# Shaping a minibinder against a fungal cupin

The surface covered by the binder ran from the target's N-terminal loop, across exposed strands and a short helical patch, to a loop near its C terminus. It mixed hydrophobic side chains with arginines and histidines. The target was a cupin type-2 domain-containing protein from Phanerochaetaceae, possibly a single domain of it, and the binder was a helical protein of 78 residues.

Target sequence: MTANRDSLPYRISTSELPAESFRTIPHPLNPECIRQSFSLGDACGLTKLGVHVCRVAPHTQSSVLHWHSNEDEWIYILEAGGSGATVIIQAGDDAALKEEKAQKGDFFAFPAGKRISHALRAGDQELVYLCSGSRLEMDVCTYPSVGKSLVIDRTKGGSNWFVNESAKERW

Starting binder: MLSRAEQFEEIVELIINAVEEQLPEDASYEEFVDIAQEVSAKVSEKRGLSRQDQAFINGDALYDLGERYGWADFLLSE

Predicted complex (target, then binder):
Amino acid sequence: MTANRDSLPYRISTSELPAESFRTIPHPLNPECIRQSFSLGDACGLTKLGVHVCRVAPHTQSSVLHWHSNEDEWIYILEAGGSGATVIIQAGDDAALKEEKAQKGDFFAFPAGKRISHALRAGDQELVYLCSGSRLEMDVCTYPSVGKSLVIDRTKGGSNWFVNESAKERW
Amino acid sequence: MLSRAEQFEEIVELIINAVEEQLPEDASYEEFVDIAQEVSAKVSEKRGLSRQDQAFINGDALYDLGERYGWADFLLSE
């Protein structure tokens, strides 16, 4: 079977995406963390990394704070409003949370394996950003604040599942 | 007399059904995406959809299939 991605576009105008193109995604570990997302990468046939345009309603958090063992992730702020948005940082799994201003034009990079958990929160106006992450065969996304990890297994026969950190046993 | 949205939903269901007929039980993520994108492209082209409409249909089908098969990539974009 031959994949034929030649018919998919190389260009999508995000400024012209209808609202119904976005999927509302409450986070499975905290449904109050909600974003609306459209996968630019998947729509255009990318497979080696994800690229999404995301919208977050005022005063709403984008995700549960997390870091990836095997995914380089970046975020670029497209719109944050005059008051700006907030990036929430936990630099180390046991560290205190730190909040920093985030505004249009900011770029954030979260290299694979670096234990800097992060999430965004919209201010008084809608937050719009691009986010991207590499899609290697195996990854673990850790959510220190809720004691869980998501194991991502993209290999043959693999699947994705949550694991309680408290259930871990040493080798 | 289907609305545009109802027509898109019908096409997405056709794609999902065709993917599920072809998808190996032990498919990798790459195999899943390759099959889904190929089916989506063929169905959309057969229906004469614009490239923008093909992208929307592909995105919707991948989200729905990802939810069914537990591929976090489409549900958790971060």
């Amino acid at each position: 079977m031959t994949a034929n991605r030649d018919s998919l576009p190389y260009r999508i105008s995000t400024s012209e995406l209808p609202a119904e193109s976005f999927r509302t995604i409450p986070h499975p570990l905290n449904p109050e963390c909600i974003r609306q997302s459209f996968s630019l990468g998947d729509a255009c046939g990318l497979t080696k990394l994800g690229v999404h345009v995301c919208r977050v309603a005022p005063h709403t958090q984008s995700s549960v704070l997390h870091w990836h063992s095997n995914e380089d992730e970046w975020i670029y702020i497209l719109e944050a409003g005059g008051s700006g948005a907030t990036v929430i940082i936990q630099a180390g799994d046991d560290a205190a949370l730190k909040e920093e201003k985030a505004q249009k034009g900011d770029f954030f990079a979260f290299p694979a394996g670096k234990r800097i958990s992060h999430a965004l929160r919209a201010g008084d106006q809608e937050l719009v950003y691009l986010c991207s992450g590499s899609r290697l065969e195996m990854d673990v996304c850790t959510y220190p604040s809720v004691g869980k990890s998501l194991v991502i297994d993209r290999t043959k026969g693999g699947s994705n599942w949550f694991v309680n950190e408290s259930a871990k046993e040493r080798w | 007399m289907l609305s545009r949205a109802e027509q898109f939903e019908e096409i997405v269901e056709l794609i999902i059904n065709a993917v599920e007929e072809q998808l190996p039980e032990d498919a990798s993520y790459e195999e899943f995406v390759d099959i889904a994108q190929e089916v989506s492209a063929k169905v959309s082209e057969k229906r004469g959809l614009s490239r923008q409409d093909q992208a929307f249909i592909n995105g919707d089908a991948l989200y729905d299939l990802g939810e069914r098969y537990g591929w976090a990539d489409f549900l958790l974009s971060e």

All structures and binding outcomes here were computed, and none was tested experimentally. Each candidate carried one replacement and was compared with the parent sequence, meaning the best design up to that point.

## 1. Binder position 41

The binder with threonine in place of Ala41 was predicted to bind about as avidly as the parent sequence, which was retained. Alanine, in helix 2, had grazed the target's Asn4. Threonine also reached Ser7 and Leu8, but perhaps too lightly to matter.

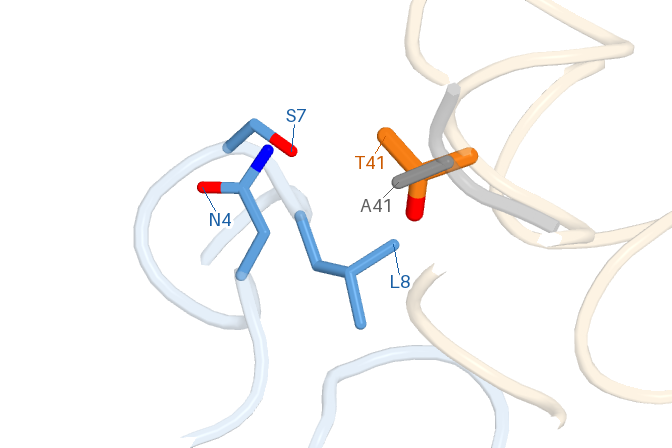
Threonine (orange) in place of Ala41 (gray), with target residues Asn4, Ser7 and Leu8 (blue). In every panel, a dashed line is a polar contact in that particular model; a bond that most other predictions lack is treated as absent in the text.

## 2. Binder position 37

Glutamate in place of Gln37 worsened predicted binding and was dropped. This helix 2 glutamine had rested against the target's Arg5 and hydrogen-bonded to it. An acid might seem a natural partner for arginine, but the candidate could not be placed reliably, leaving the cause uncertain.

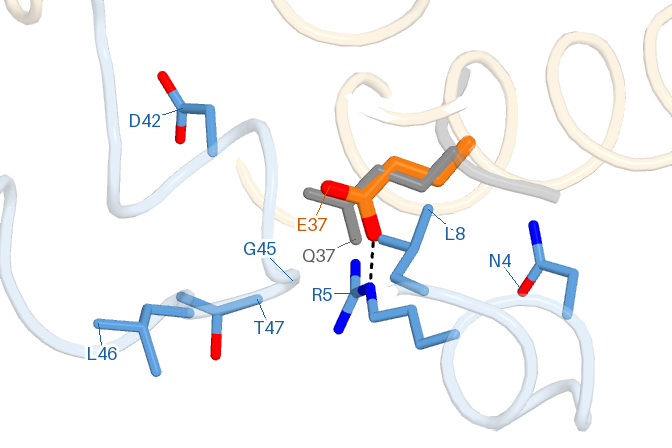
Glutamate in place of Gln37, near target residues Arg5, Asp42 and Gly45.

## 3. Binder position 37

With arginine in place of Gln37, predicted affinity fell far below that of the parent sequence. Again there was no trustworthy model of the complex. Repulsion from the target's Arg5 was plausible, but since both charges fared badly, the site probably preferred a neutral amide. Glutamine stayed.

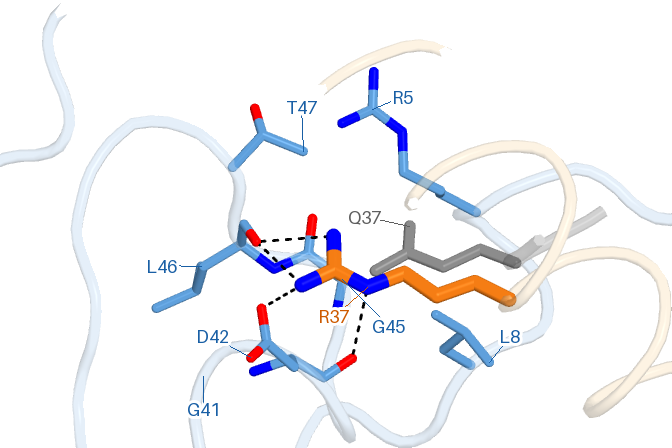
Arginine in place of Gln37, near target residues Arg5, Asp42 and Thr47.

## 4. Binder position 30

Leucine in place of Glu30 was expected to give much the same avidity as the parent sequence and was not kept. Glutamate had only brushed the target's Lys48, and leucine only brushed Thr47. This helix 2 position seemed too peripheral for its chemistry to count.

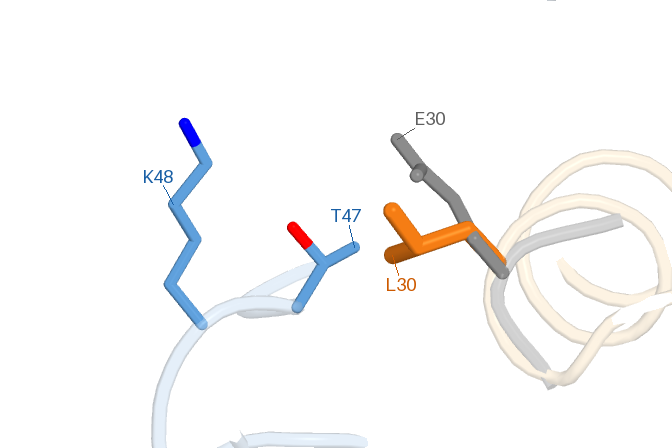
Leucine in place of Glu30, beside target residues Thr47 and Lys48.

## 5. Binder position 55

Glycine in place of Ala55 improved predicted binding, and this candidate became the parent sequence. Alanine, in helix 3, had pressed against the target's Pro9 and Ala43, which glycine scarcely reached. Elsewhere, binder Gln37, Lys42 and Trp71 gained packing against target Gly45, Ala3 and Arg154, respectively. Removing the methyl group may have let the binder settle more comfortably.

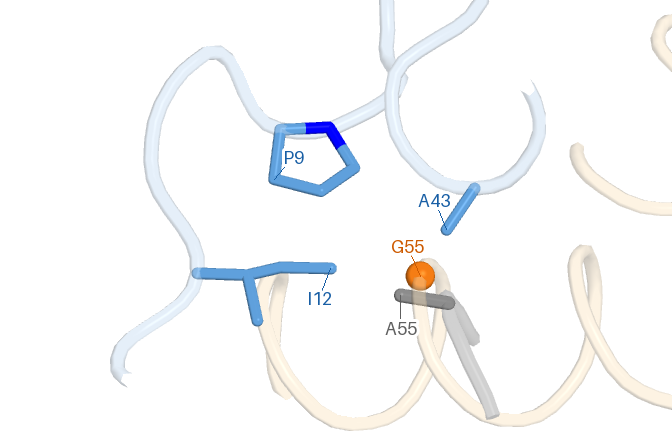
Glycine in place of Ala55, near target residues Pro9, Ile12 and Ala43.

## 6. Binder position 55

Aspartate in place of Gly55 brought a steep decline in predicted affinity, so glycine was retained. No dependable binding arrangement emerged. Glycine had lain near the target's Pro9, Phe38 and Ala43, a nonpolar spot that presumably offered neither room nor compensation for a buried charge.

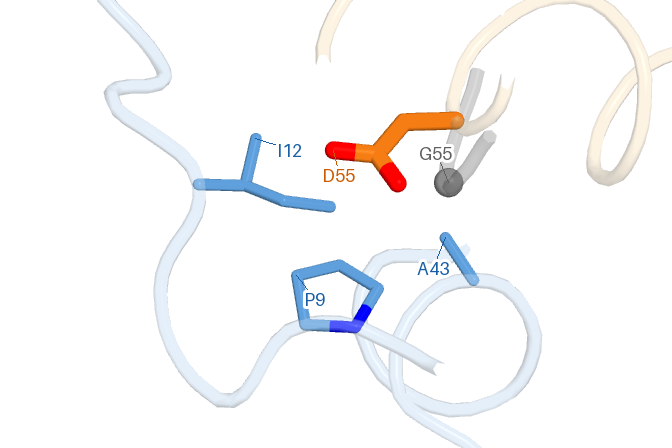
Aspartate in place of Gly55, near target residues Pro9, Ile12 and Ala43.

## 7. Binder position 78

The binder with aspartate in place of Glu78 was predicted to hold the target as well as the parent sequence, which stood. The C-terminal glutamate had packed against the target's Arg35, Tyr129 and Cys131 and hydrogen-bonded to Tyr129. The shorter acid formed a salt bridge with Arg35 but sat near the like-charged Glu73, and these effects may have cancelled.

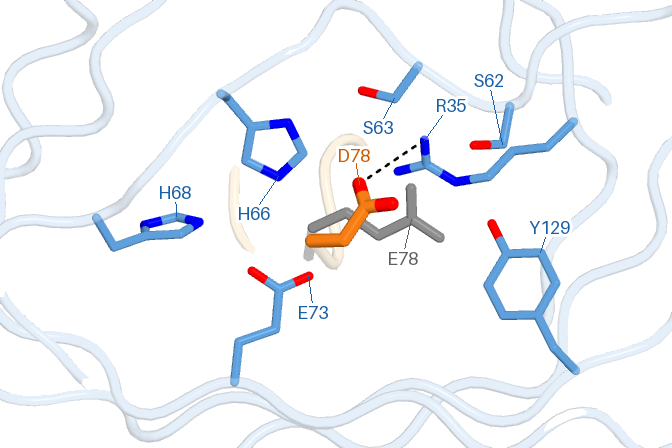
Aspartate in place of Glu78, among target residues Arg35, His66, His68, Glu73 and Tyr129.

## 8. Binder position 41

Threonine in place of Ala41, now alongside Gly55, improved predicted binding and was carried forward. Packing shifted from the target's Asn4 and Leu8 to Ser7 and Leu8, and binder Arg51 gained a hydrogen bond to the backbone of target Asp6. The same replacement had been neutral in candidate 1, so Gly55 may have brought this position close enough for the larger side chain to help.

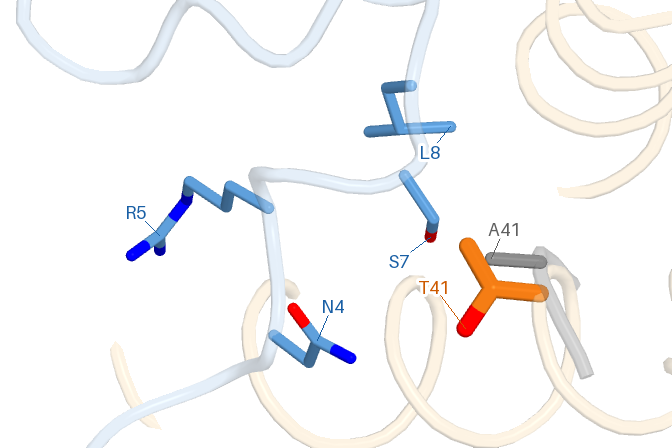
Threonine in place of Ala41, with target residues Asn4, Arg5, Ser7 and Leu8.

## 9. Binder position 52

Predicted affinity dropped sharply with tryptophan in place of Gln52, and the replacement was discarded. This helix 3 glutamine had hydrogen-bonded to the target's Glu16 and the Ser13 backbone, whereas tryptophan kept only the packing on Ile12. Binder Thr41, Phe56 and Trp71 also lost packing, suggesting that the bulky ring disturbed the wider fit.

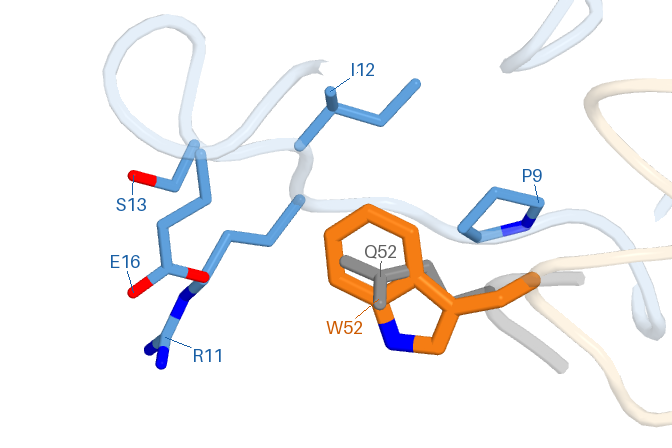
Tryptophan in place of Gln52, near target residues Ile12, Ser13 and Glu16.

## 10. Binder position 71

Asparagine in place of Trp71 was expected to bind about as avidly as the parent sequence and was not adopted. The loop tryptophan had lain against the target's Arg154, while asparagine merely skimmed Asn160. Either the ring contributed little, or a new hydrogen bond from binder Ser77 to target Arg35 compensated.

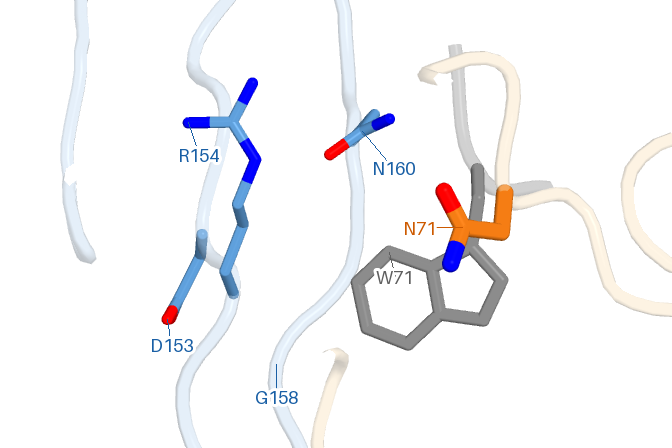
Asparagine in place of Trp71, near target residues Arg154, Gly158 and Asn160.

## 11. Binder position 34

Isoleucine in place of Asp34 weakened predicted binding and was set aside. Aspartate, in helix 2, had packed on the target's Ala3 and formed a salt bridge with Arg5. Isoleucine hardly met Arg5 and could not balance its charge. Farther away, the backbones of binder Gly70 and Asp73 lost hydrogen bonds to target Asn160 and Arg135, which may have added to the cost.

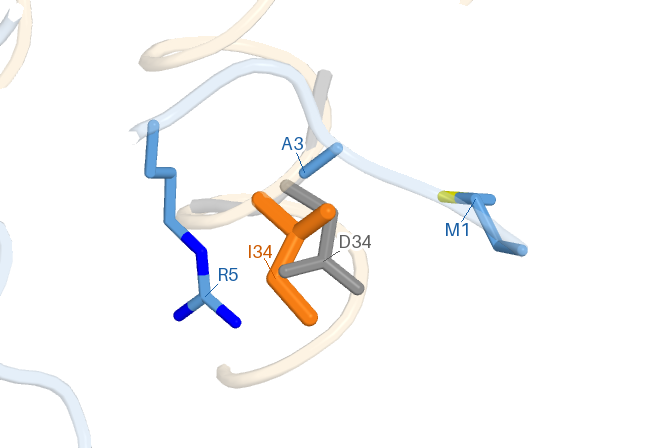
Isoleucine in place of Asp34, beside target residues Met1, Ala3 and Arg5.

## 12. Binder position 27

Valine in place of Ala27 left predicted affinity essentially unchanged, and alanine stayed. Alanine had made glancing contact with the target's Thr155 to Gly157 loop. Valine formed a backbone hydrogen bond with Gly157, but binder Asp26 lost its own, along with its salt bridge to Lys156. The loop appears simply to have traded contacts.

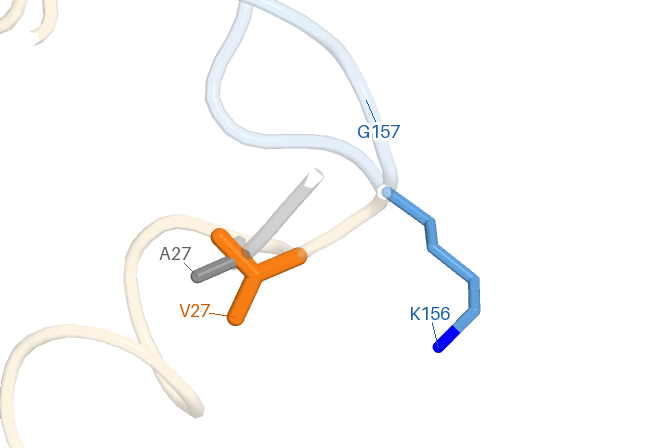
Valine in place of Ala27, beside target residues Lys156 and Gly157.

## 13. Binder position 51

The binder with leucine in place of Arg51 was predicted to bind less avidly than the parent sequence, so arginine remained. Leucine, in helix 3, spread the packing from the target's Ser7 to Leu8 and Pro9 but gave up the hydrogen bond to the Asp6 backbone. Binder Asp73 also loosened its hold on target Arg135. Extra nonpolar contact apparently could not replace a hydrogen-bond donor here.

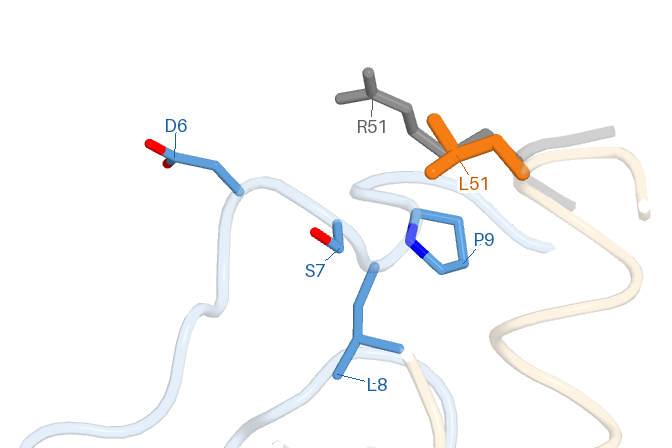
Leucine in place of Arg51, along target residues Asp6, Ser7, Leu8 and Pro9.

## 14. Binder position 70

Serine in place of Gly70 worsened predicted binding and was not kept. Both residues hydrogen-bonded through their backbone to the target's Asn160, so the contacts offered no explanation. The loop may have needed a backbone conformation that glycine adopts more easily.

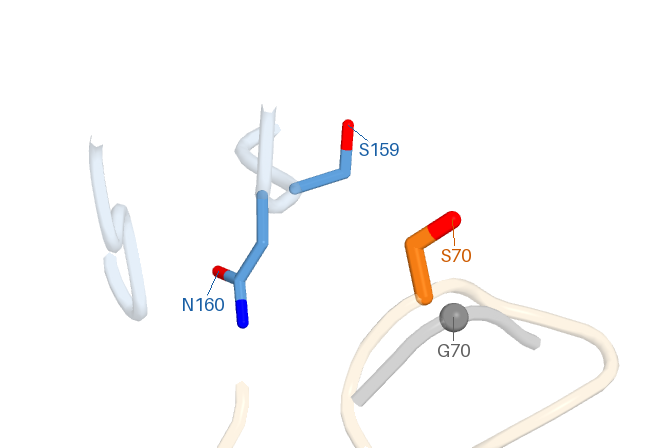
Serine in place of Gly70, beside target residues Ser159 and Asn160.

## 15. Binder position 59

With tyrosine in place of Gly59, predicted affinity rose, giving a new parent sequence. Glycine, in helix 3, had only just reached the target's Ala43. Tyrosine packed against Phe38, Ser39 and Ala43, probably filling vacant space on a largely nonpolar patch. Binder Arg51 and Glu78 also gained hydrogen bonds, although Gln52 lost its bond to target Glu16.

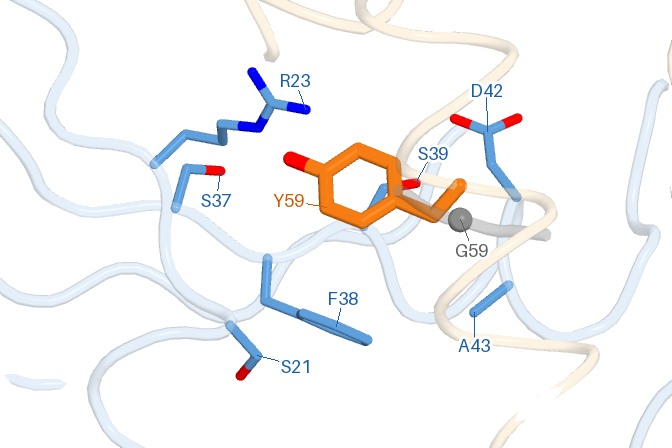
Tyrosine in place of Gly59, with target residues Phe38, Ser39 and Ala43.

## 16. Binder position 71

Phenylalanine in place of Trp71 was expected to match the parent sequence in avidity, and tryptophan was retained. The smaller ring gave up packing on the target's Arg154, Gly158 and Ser159, while binder Tyr29 and Val33 picked up contact with target Thr47. Together with the asparagine result, this suggested a forgiving position.

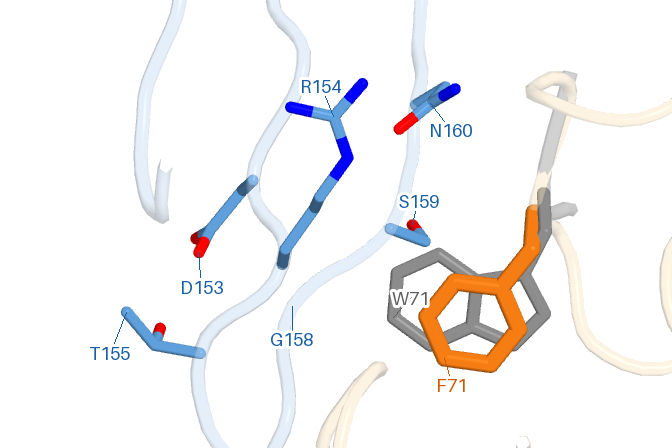
Phenylalanine in place of Trp71, near target residues Arg154, Gly158, Ser159 and Asn160.

## 17. Binder position 74

Tyrosine in place of Phe74 reduced predicted binding and was dropped. This loop residue still packed on the target's Asp42 and now also met Arg135, but neighboring binder Asp73 lost both its salt bridge and its backbone hydrogen bond to that arginine. The added hydroxyl seems to have disrupted a more valuable interaction.

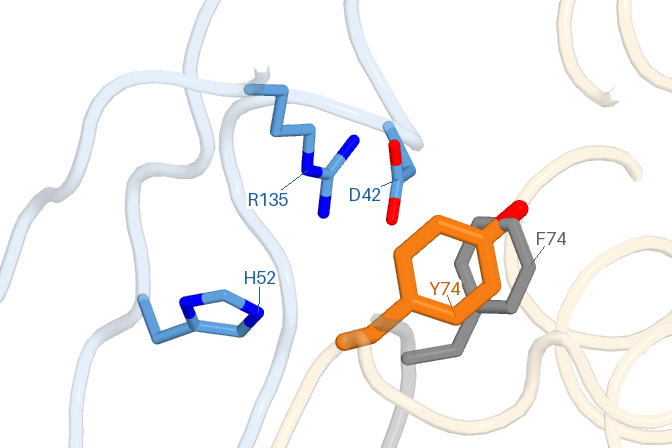
Tyrosine in place of Phe74, among target residues Asp42, His52 and Arg135.

## 18. Binder position 78

Aspartate in place of Glu78, now with Thr41 and Tyr59 present, made no appreciable difference to predicted affinity, so glutamate stayed. Hydrogen bonds to the target's His27, Ser63 and Tyr143 gave way to a salt bridge with Arg35, again close to Glu73. Binder Asp34 also lost its salt bridge to target Arg5. The tail seemed able to accommodate either acid.

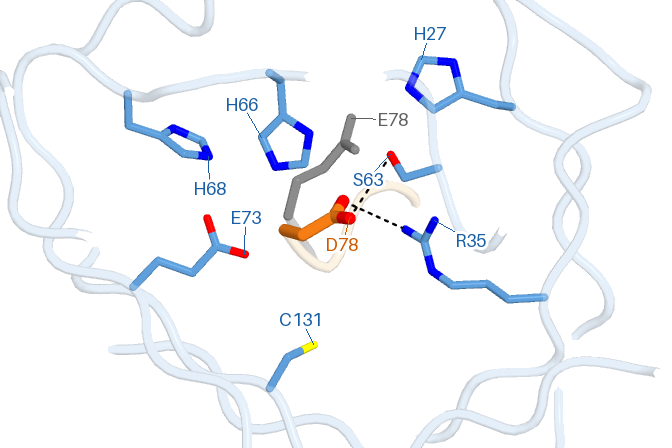
Aspartate in place of Glu78, among target residues His27, Arg35, Ser63, His66 and Glu73.

## The resulting design

The best design was candidate 15, carrying Thr41, Gly55 and Tyr59. Its interface was modelled with confidence, and it was predicted to bind far better than the starting binder.

Final binder: MLSRAEQFEEIVELIINAVEEQLPEDASYEEFVDIAQEVSTKVSEKRGLSRQDQGFINYDALYDLGERYGWADFLLSE

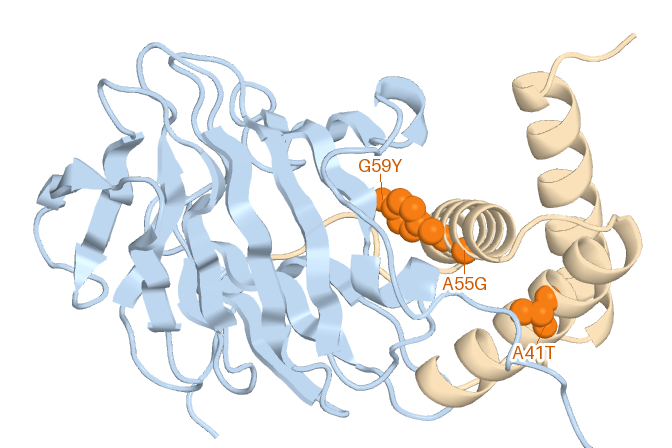
The final complex, with the target in pale blue, the binder in pale orange and side chains that differ from the start as orange spheres.

## What the predictions favored

On the target's nonpolar surface, the predictions favored matching side-chain size to the available space: glycine at binder position 55 beside target Pro9, tyrosine at 59 against Phe38 and Ala43, and, with Gly55 present, threonine at 41 against Leu8.

Along the target's N-terminal loop they favored polar partners, namely an acid at binder position 34 and neutral glutamine at 37 near Arg5, and arginine at 51 for the loop backbone. In the binder's tail they favored Gly70 and Phe74, with Asp73 engaging target Arg135, an interaction that weakened in several poorer candidates. Binder Asp60 and Asp64 paired with target Arg23, and Asp26 and Glu31 with Lys156, though these residues were never varied.

Binder positions 27, 30, 71 and 78 tolerated the replacements tried. The changes to avoid were a charge at 37, aspartate at 55, tryptophan at 52, aliphatic side chains at 34 or 51, serine at 70 and tyrosine at 74.